# A nanobody against an Asgard glutaredoxin

A glutamate on one helix of this glutaredoxin from the Asgard archaea met the starting nanobody at a threonine, a tyrosine and a tryptophan. Near that charge lay a largely hydrophobic strand and a charged loop.

Target sequence: MHEDIVNFLEENGKASGHTIKVYALSTCGFCKRALQFLRDNTITFKFVYVDLLHPEIKDKVKNDLVKKYRERLAFPFIVLDEDKENQRVIVGFLQDEFEEILKKV

Starting nanobody: QVQLQESGGGLVQPGGSLRLSCAASGSTSDIFGTGWYRQPPGKQREWVATIYSGGSTNYADSVKGRFAISRDNAKNTVYLQMNDLKPEDTAVYYCNAMLADDVSWGQGTQVTVSS

Predicted complex (target, then binder):
Amino acid sequence: MHEDIVNFLEENGKASGHTIKVYALSTCGFCKRALQFLRDNTITFKFVYVDLLHPEIKDKVKNDLVKKYRERLAFPFIVLDEDKENQRVIVGFLQDEFEEILKKV
Amino acid sequence: QVQLQESGGGLVQPGGSLRLSCAASGSTSDIFGTGWYRQPPGKQREWVATIYSGGSTNYADSVKGRFAISRDNAKNTVYLQMNDLKPEDTAVYYCNAMLADDVSWGQGTQVTVSS
Repeated sequence: MHEDIVNFLEENGKASGHTIKVYALSTCGFCKRALQFLRDNTITFKFVYVDLLHPEIKDKVKNDLVKKYRERLAFPFIVLDEDKENQRVIVGFLQDEFEEILKKV
Repeated sequence: QVQLQESGGGLVQPGGSLRLSCAASGSTSDIFGTGWYRQPPGKQREWVATIYSGGSTNYADSVKGRFAISRDNAKNTVYLQMNDLKPEDTAVYYCNAMLADDVSWGQGTQVTVSS
């Protein structure tokens, strides 16, 4: 979702068995910790800083996330295995939950 | 600005059930997620389950199929229904509430599963 209007930054690492898409804010402490965890474990993921998008694109992204996932928008908003049977949403960051869901890759 | 109180712990035999409650007070409209964690004797705290404000849930593999997390918005209370309890489920159970810049924790409730 949104690859046609958003340049996601991709960070390549180990295959985790999951596709990982992170919607973040550039000034958000939870977002920094989530991205740092993925980097420290060399996990492949893509991300975007939603607060740095052009205002019209930012509003569309925010609205589309709420519509598709039916969650209150809070950051980081993390989508695992988008459009697959095992699709999961993780909102916010607590390391224990994140590690368990990613099967400690 | 958010206070959490767990309740519902106790002593139960293997195969039994308990329902834990996490009652929230204060600025509860700011909560976007509530989680259950447990600390078994002599071990590190481990994540159990999370429910987000829109109703999405995640479970640790060790409890999937046996535990169910749910929320009653009218009561500002999150529940953990624990079925088919095993001795390894013995722990202090904590809830937390996620806010944009902070995490609030409860003080914990003891669950003991023993013959």

All structures and verdicts on binding came from computed predictions, with nothing measured. Numbering ran sequentially along each chain, rather than by an antibody scheme. Replacements were always in the binder, and each mutant was built on and compared with the baseline, the best design up to then.

## The strand and the charged loop

The first mutant combined D30Y, Y52D, S53T and S56G. Binder Y52 had rested on target I90 and V91 and hydrogen-bonded to the V91 backbone and the helix glutamate, E97. S56 had bonded to target E71, while D30 and S53 only grazed that loop. By the model, the mutant was far less likely to bind, and no reliable pose emerged. Trading a ring for a carboxylate near E97 was one plausible cause.

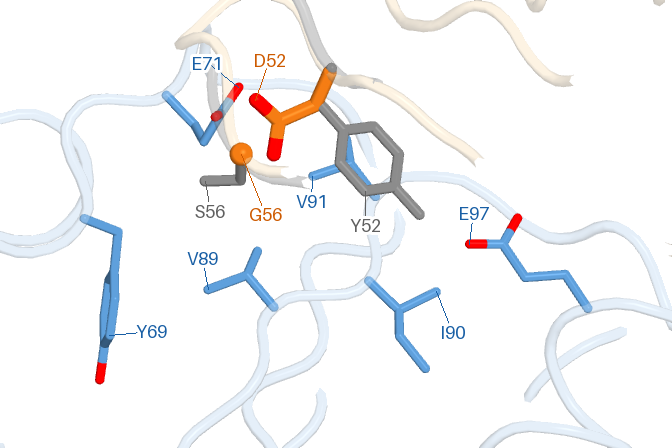
Y52D and S56G overlaid on the earlier pose near target E71, I90, V91 and E97, with old side chains gray, new ones orange and target residues blue. In every panel, a dashed line is a polar contact in that particular model; the discussion ignores those that don't recur across predictions.

I31W, G54N and N96S came next. The backbones of binder I31 and G54 had bonded to target R72 and E71, respectively, and N96 had brushed target L94. Binding became far less likely in the model. Without a dependable pose, crowding by the larger side chains remained a guess.

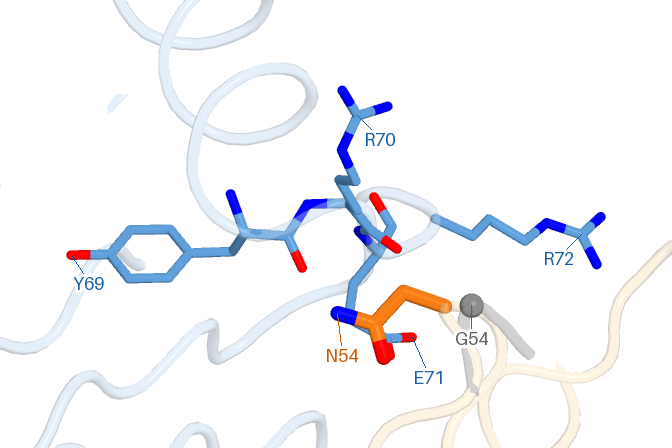
G54N overlaid on the earlier pose near target R70, E71 and R72.

Another mutant carried S29Q, G54T and V103W. Binder S29 and G54 had held the same loop through their backbones, and V103 had lain lightly against target F30 and L94. The model rated it much less likely to bind and could not place it confidently. All three residues had grown, but none could be singled out.

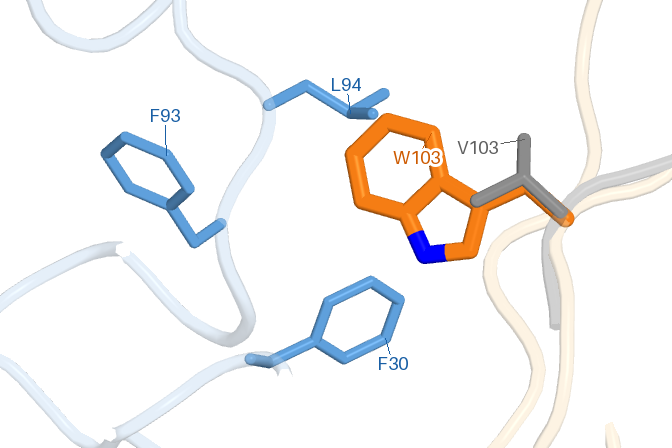
V103W overlaid on the earlier pose near target F30, F93 and L94.

## Around target L94 and V91

N96L alone replaced the binder asparagine that had only skimmed target L94. This mutant was more likely to bind, by the model, and became the baseline. The leucine packed against L94, while binder F32 gained contact with target F30, Y37 with target D96, and M98 with target G92. A nonpolar side chain probably suited the exposed leucine better than an amide did.

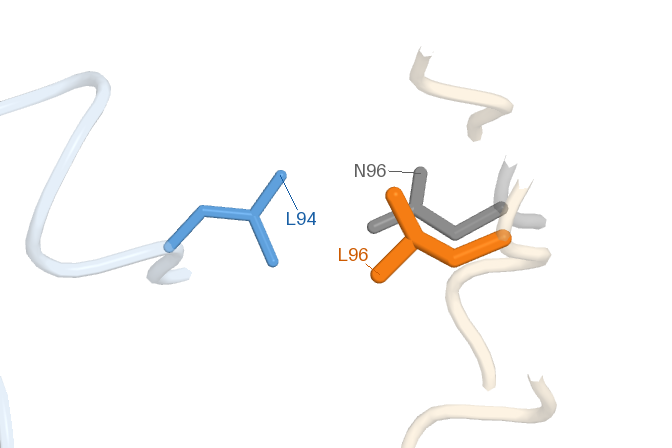
N96L beside target L94.

Y52F removed just the hydroxyl from the binder ring that lay on target I90 and V91 and bonded to E97 and the V91 backbone. The predicted chance of binding fell steeply, and no trustworthy pose remained. In this baseline, those polar groups apparently needed the hydroxyl as a partner.

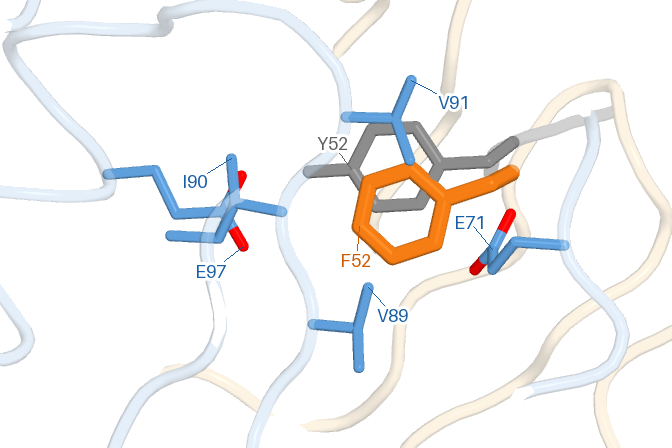
Y52F beside target I90, V91 and E97.

Y52F was then combined with F32Y and S56R. Besides the contacts of Y52, this involved the packing of binder F32 on target F30, A74, V91 and G92, and the bonds from S56 to target E71. The mutant was again far less likely to bind in the model, with no settled pose. Losing the hydroxyl at 52 could have been enough, so the other replacements were hard to judge.

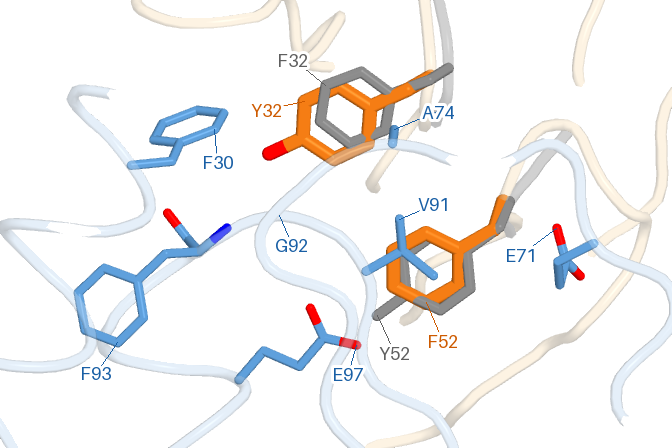
Y52F and F32Y overlaid on the earlier pose near target F30, A74, V91 and E97.

## The flanks of the site

N58K, L99F and D101L altered both flanks. Binder N58 had bonded to target R88, E97 and the V89 backbone, and packed on I101. Binder D101 had bonded to the backbone of target G29 and F30, and L99 had grazed F30. The model judged binding much less likely and gave no firm pose. Leucine could not accept the aspartate's hydrogen bonds, and lysine may have been repelled by R88.

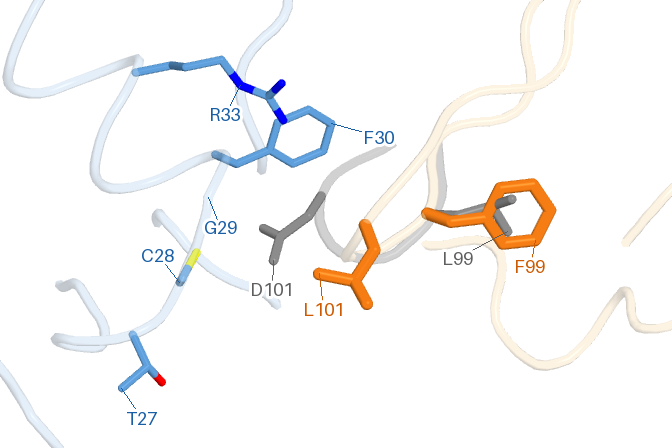
D101L and L99F overlaid on the earlier pose near target C28, G29, F30 and R33.

## Between target E71 and E97

One mutant joined Y52F, S56R, L96N and M98R. Binder Y52 had bonded to target V91 and E97, S56 to E71, and both L96 and M98 had packed on L94. The combination was more likely to bind, by the model, and became the baseline, with asparagine back at 96.

F52 still lay on target I90 and V91, while R98 formed a salt bridge with E97 and bonded to the V91 backbone. R56 stretched along target Y69, E71 and V89, bonding to the Y69 backbone. R98 had thus taken up the tyrosine's polar partners, which may explain why phenylalanine was now tolerated, although no mutant isolated that effect.

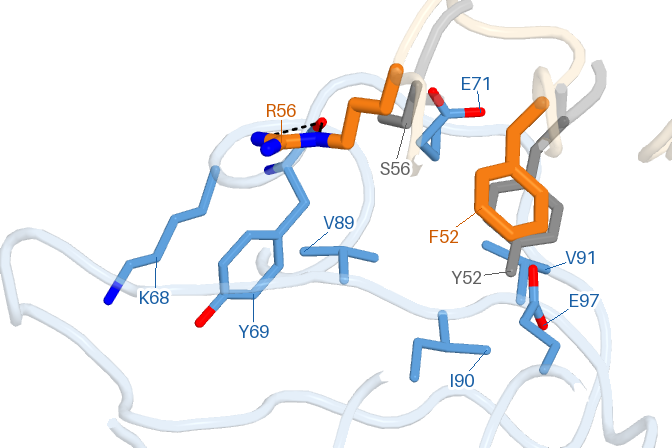
Y52F and S56R among target Y69, E71, V89, I90, V91 and E97.

F32Q replaced the binder ring that now touched target R72, A74, V91 and G92. The model found this mutant less likely to bind. Glutamine kept only the A74 contact, and binder V103 lost its packing on target F30. A flexible amide probably covered this largely nonpolar patch less well than a flat ring.

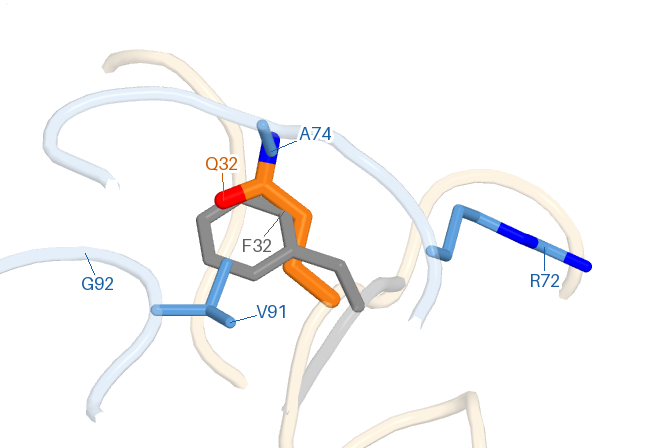
F32Q beside target R72, A74, V91 and G92.

G54S, Y59S and L99V followed. Binder G54 had bonded to target E71 through its backbone, while Y59 and L99 had only brushed target K104 and F30, respectively. Modelled binding became more likely, and all three were carried forward. S54 added a side-chain hydrogen bond to E71, the S59 backbone bonded to K104, and V99 made no lasting contact. The new bonds plausibly outweighed the backbone bonds to E71 lost by binder G55 and R56, though the credit could not be divided.

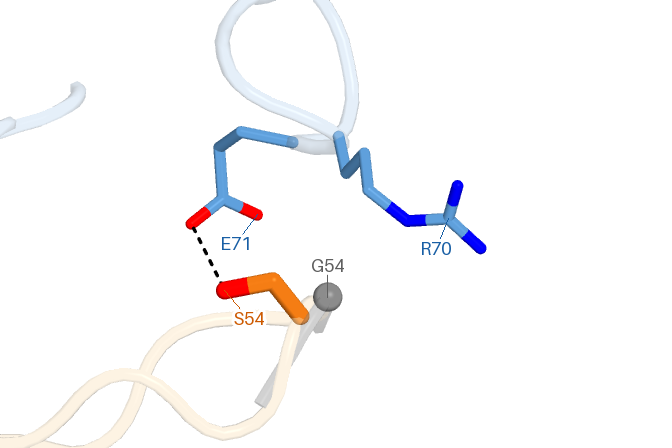
G54S beside target R70 and E71.

## The two target loops

S29Y, S53P and D101S were made together. The backbones of binder S29 and S53 had bonded to target R72 and E71, respectively, and binder D101 had packed on target C28 and G29. By the model, this mutant was far less likely to bind. Y29 kept its backbone bond, but P53, lacking an amide hydrogen, no longer bonded to E71. S101 retained hydrogen bonds to target G29 and R33 but lost the packing and the charge. Either site could have contributed to the decline.

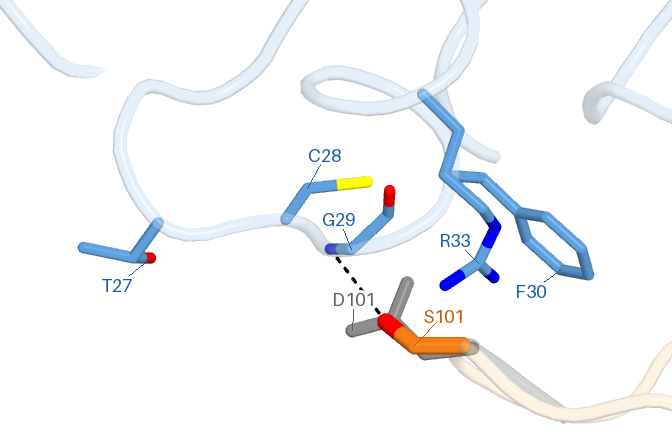
D101S beside target C28, G29, F30 and R33.

## The neighbours of target E97

T50H changed a binder framework-adjacent CDR2 residue that had both packed on and hydrogen-bonded to target E97. Binding was much less likely in the model, which found no convincing pose. The imidazole was probably too bulky for a place where a small hydroxyl-bearing side chain had fitted.

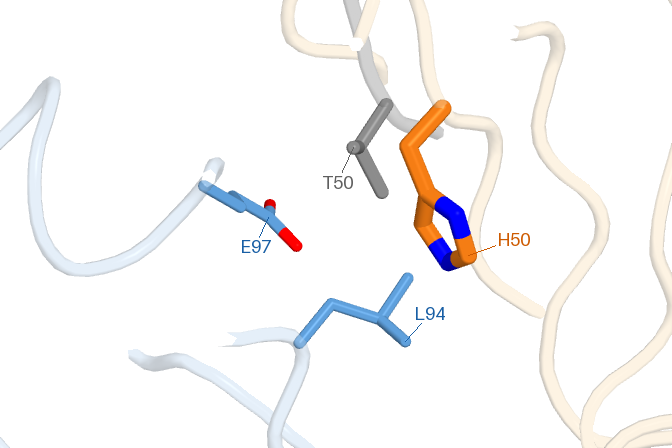
T50H beside target L94 and E97.

F52Y restored the hydroxyl to the binder ring on target I90 and V91. The mutant came out less likely to bind, by the model. Tyrosine regained its bond to E97 but not to the V91 backbone, and binder A60 lost contact with target E100. With R98 already serving E97 and V91 in the baseline, the hydroxyl may have been redundant, though the contacts did not fully explain the decline.

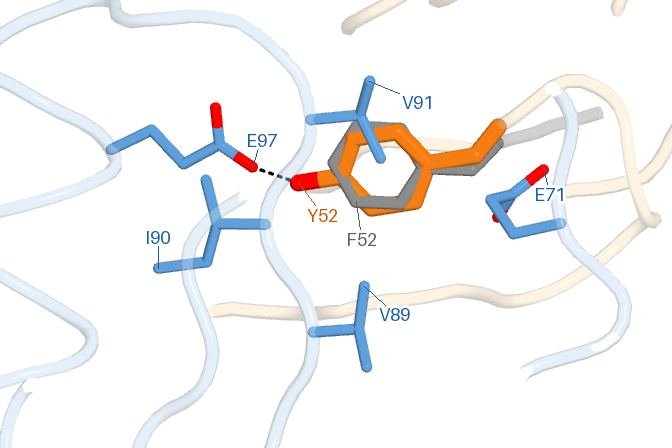
F52Y beside target I90, V91 and E97.

F32Y, F52Q, R56S and R98Y replaced both central phenylalanines and both added arginines. The rings had covered the target around V91, while binder R56 and R98 had formed salt bridges with target E71 and E97, respectively. The model's likelihood of binding dropped sharply. Y32 kept much of the packing, Q52 bonded to target E71 and the strand backbone, S56 bonded to R88, and Y98 lay on F93 and L94. These neutral contacts apparently could not make up for the lost salt bridges and the ring on I90.

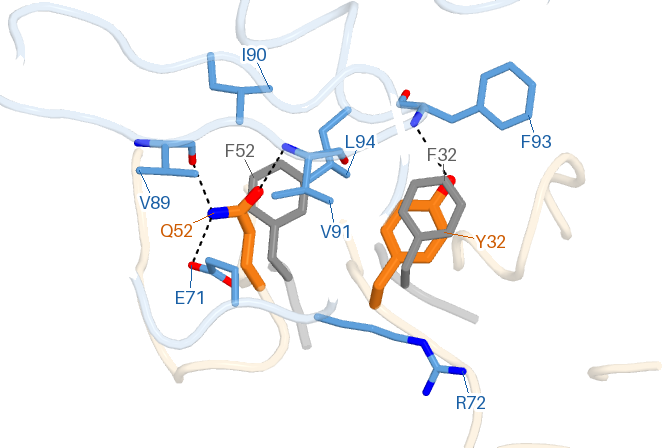
F32Y and F52Q among target E71, R72, V89, I90, V91 and L94.

## Around target E71

D30N, S54D and R56G all faced the charged loop. Binder D30 had grazed target R72, S54 had hydrogen-bonded to E71, and R56 had paired with that glutamate's charge. The model made this mutant far less likely to bind and left its pose uncertain. Adding an acid beside E71 while removing its positive partner probably caused repulsion.

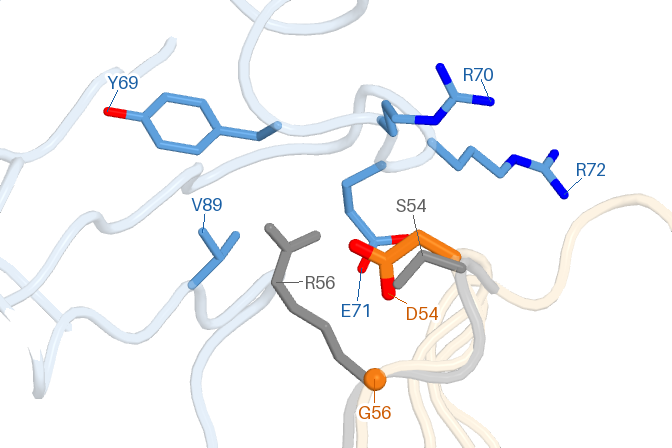
R56G and S54D overlaid on the earlier pose near target Y69, E71 and V89.

T50Q, S54Y, A100I and D102S formed another mutant. Binder T50 and S54 had bonded to target E97 and E71, respectively, whereas A100 and D102 had scarcely reached target F30. It was much less likely to bind, according to the model, and lacked a credible pose. Larger residues at 50 and 54 may have crowded the glutamates.

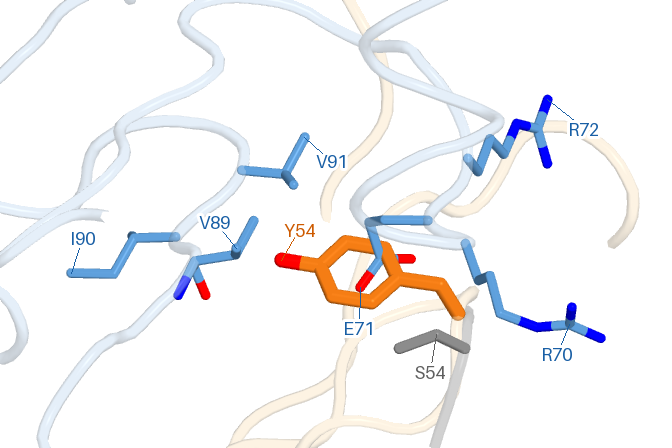
S54Y overlaid on the earlier pose near target R70, E71 and R72.

## The whole interface

The best design was the baseline established by G54S, Y59S and L99V, which also carried Y52F, S56R and M98R. By the model, it was far more likely to bind than the starting nanobody, and its interface was predicted with confidence.

Final sequence: QVQLQESGGGLVQPGGSLRLSCAASGSTSDIFGTGWYRQPPGKQREWVATIFSSGRTNSADSVKGRFAISRDNAKNTVYLQMNDLKPEDTAVYYCNARVADDVSWGQGTQVTVSS

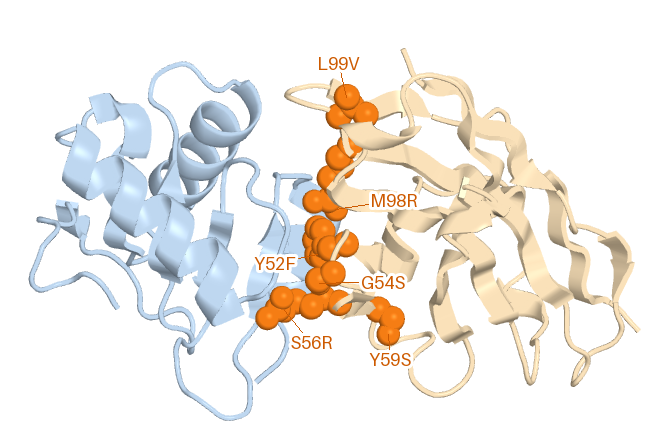
The final complex, with the target pale blue, the binder pale orange and side chains that differ from the start as orange spheres.

The predictions favored a binder that met each of the target's two central glutamates with a small hydroxyl residue and an arginine: T50 and R98 for E97, and S54 and R56 for E71. They also favored aromatic cover around target V91 from binder positions 32 and 52. Tyrosine was preferred at 52 in the earlier setting with M98, and phenylalanine in the later one with R98. Leucine at 96 helped on its own but was dispensable.

Around this core, the favored design kept binder W47 against the target helix, N58 beside target R88, and D101 against target C28 and G29. The clearest things to avoid were histidine at 50, glutamine at 32, and removing the hydroxyl at 52 without another partner for target E97 and the V91 backbone. Acids at 52 or 54, proline at 53 and residues larger than serine at 54 also fared poorly in the predictions, but only in combination with other replacements.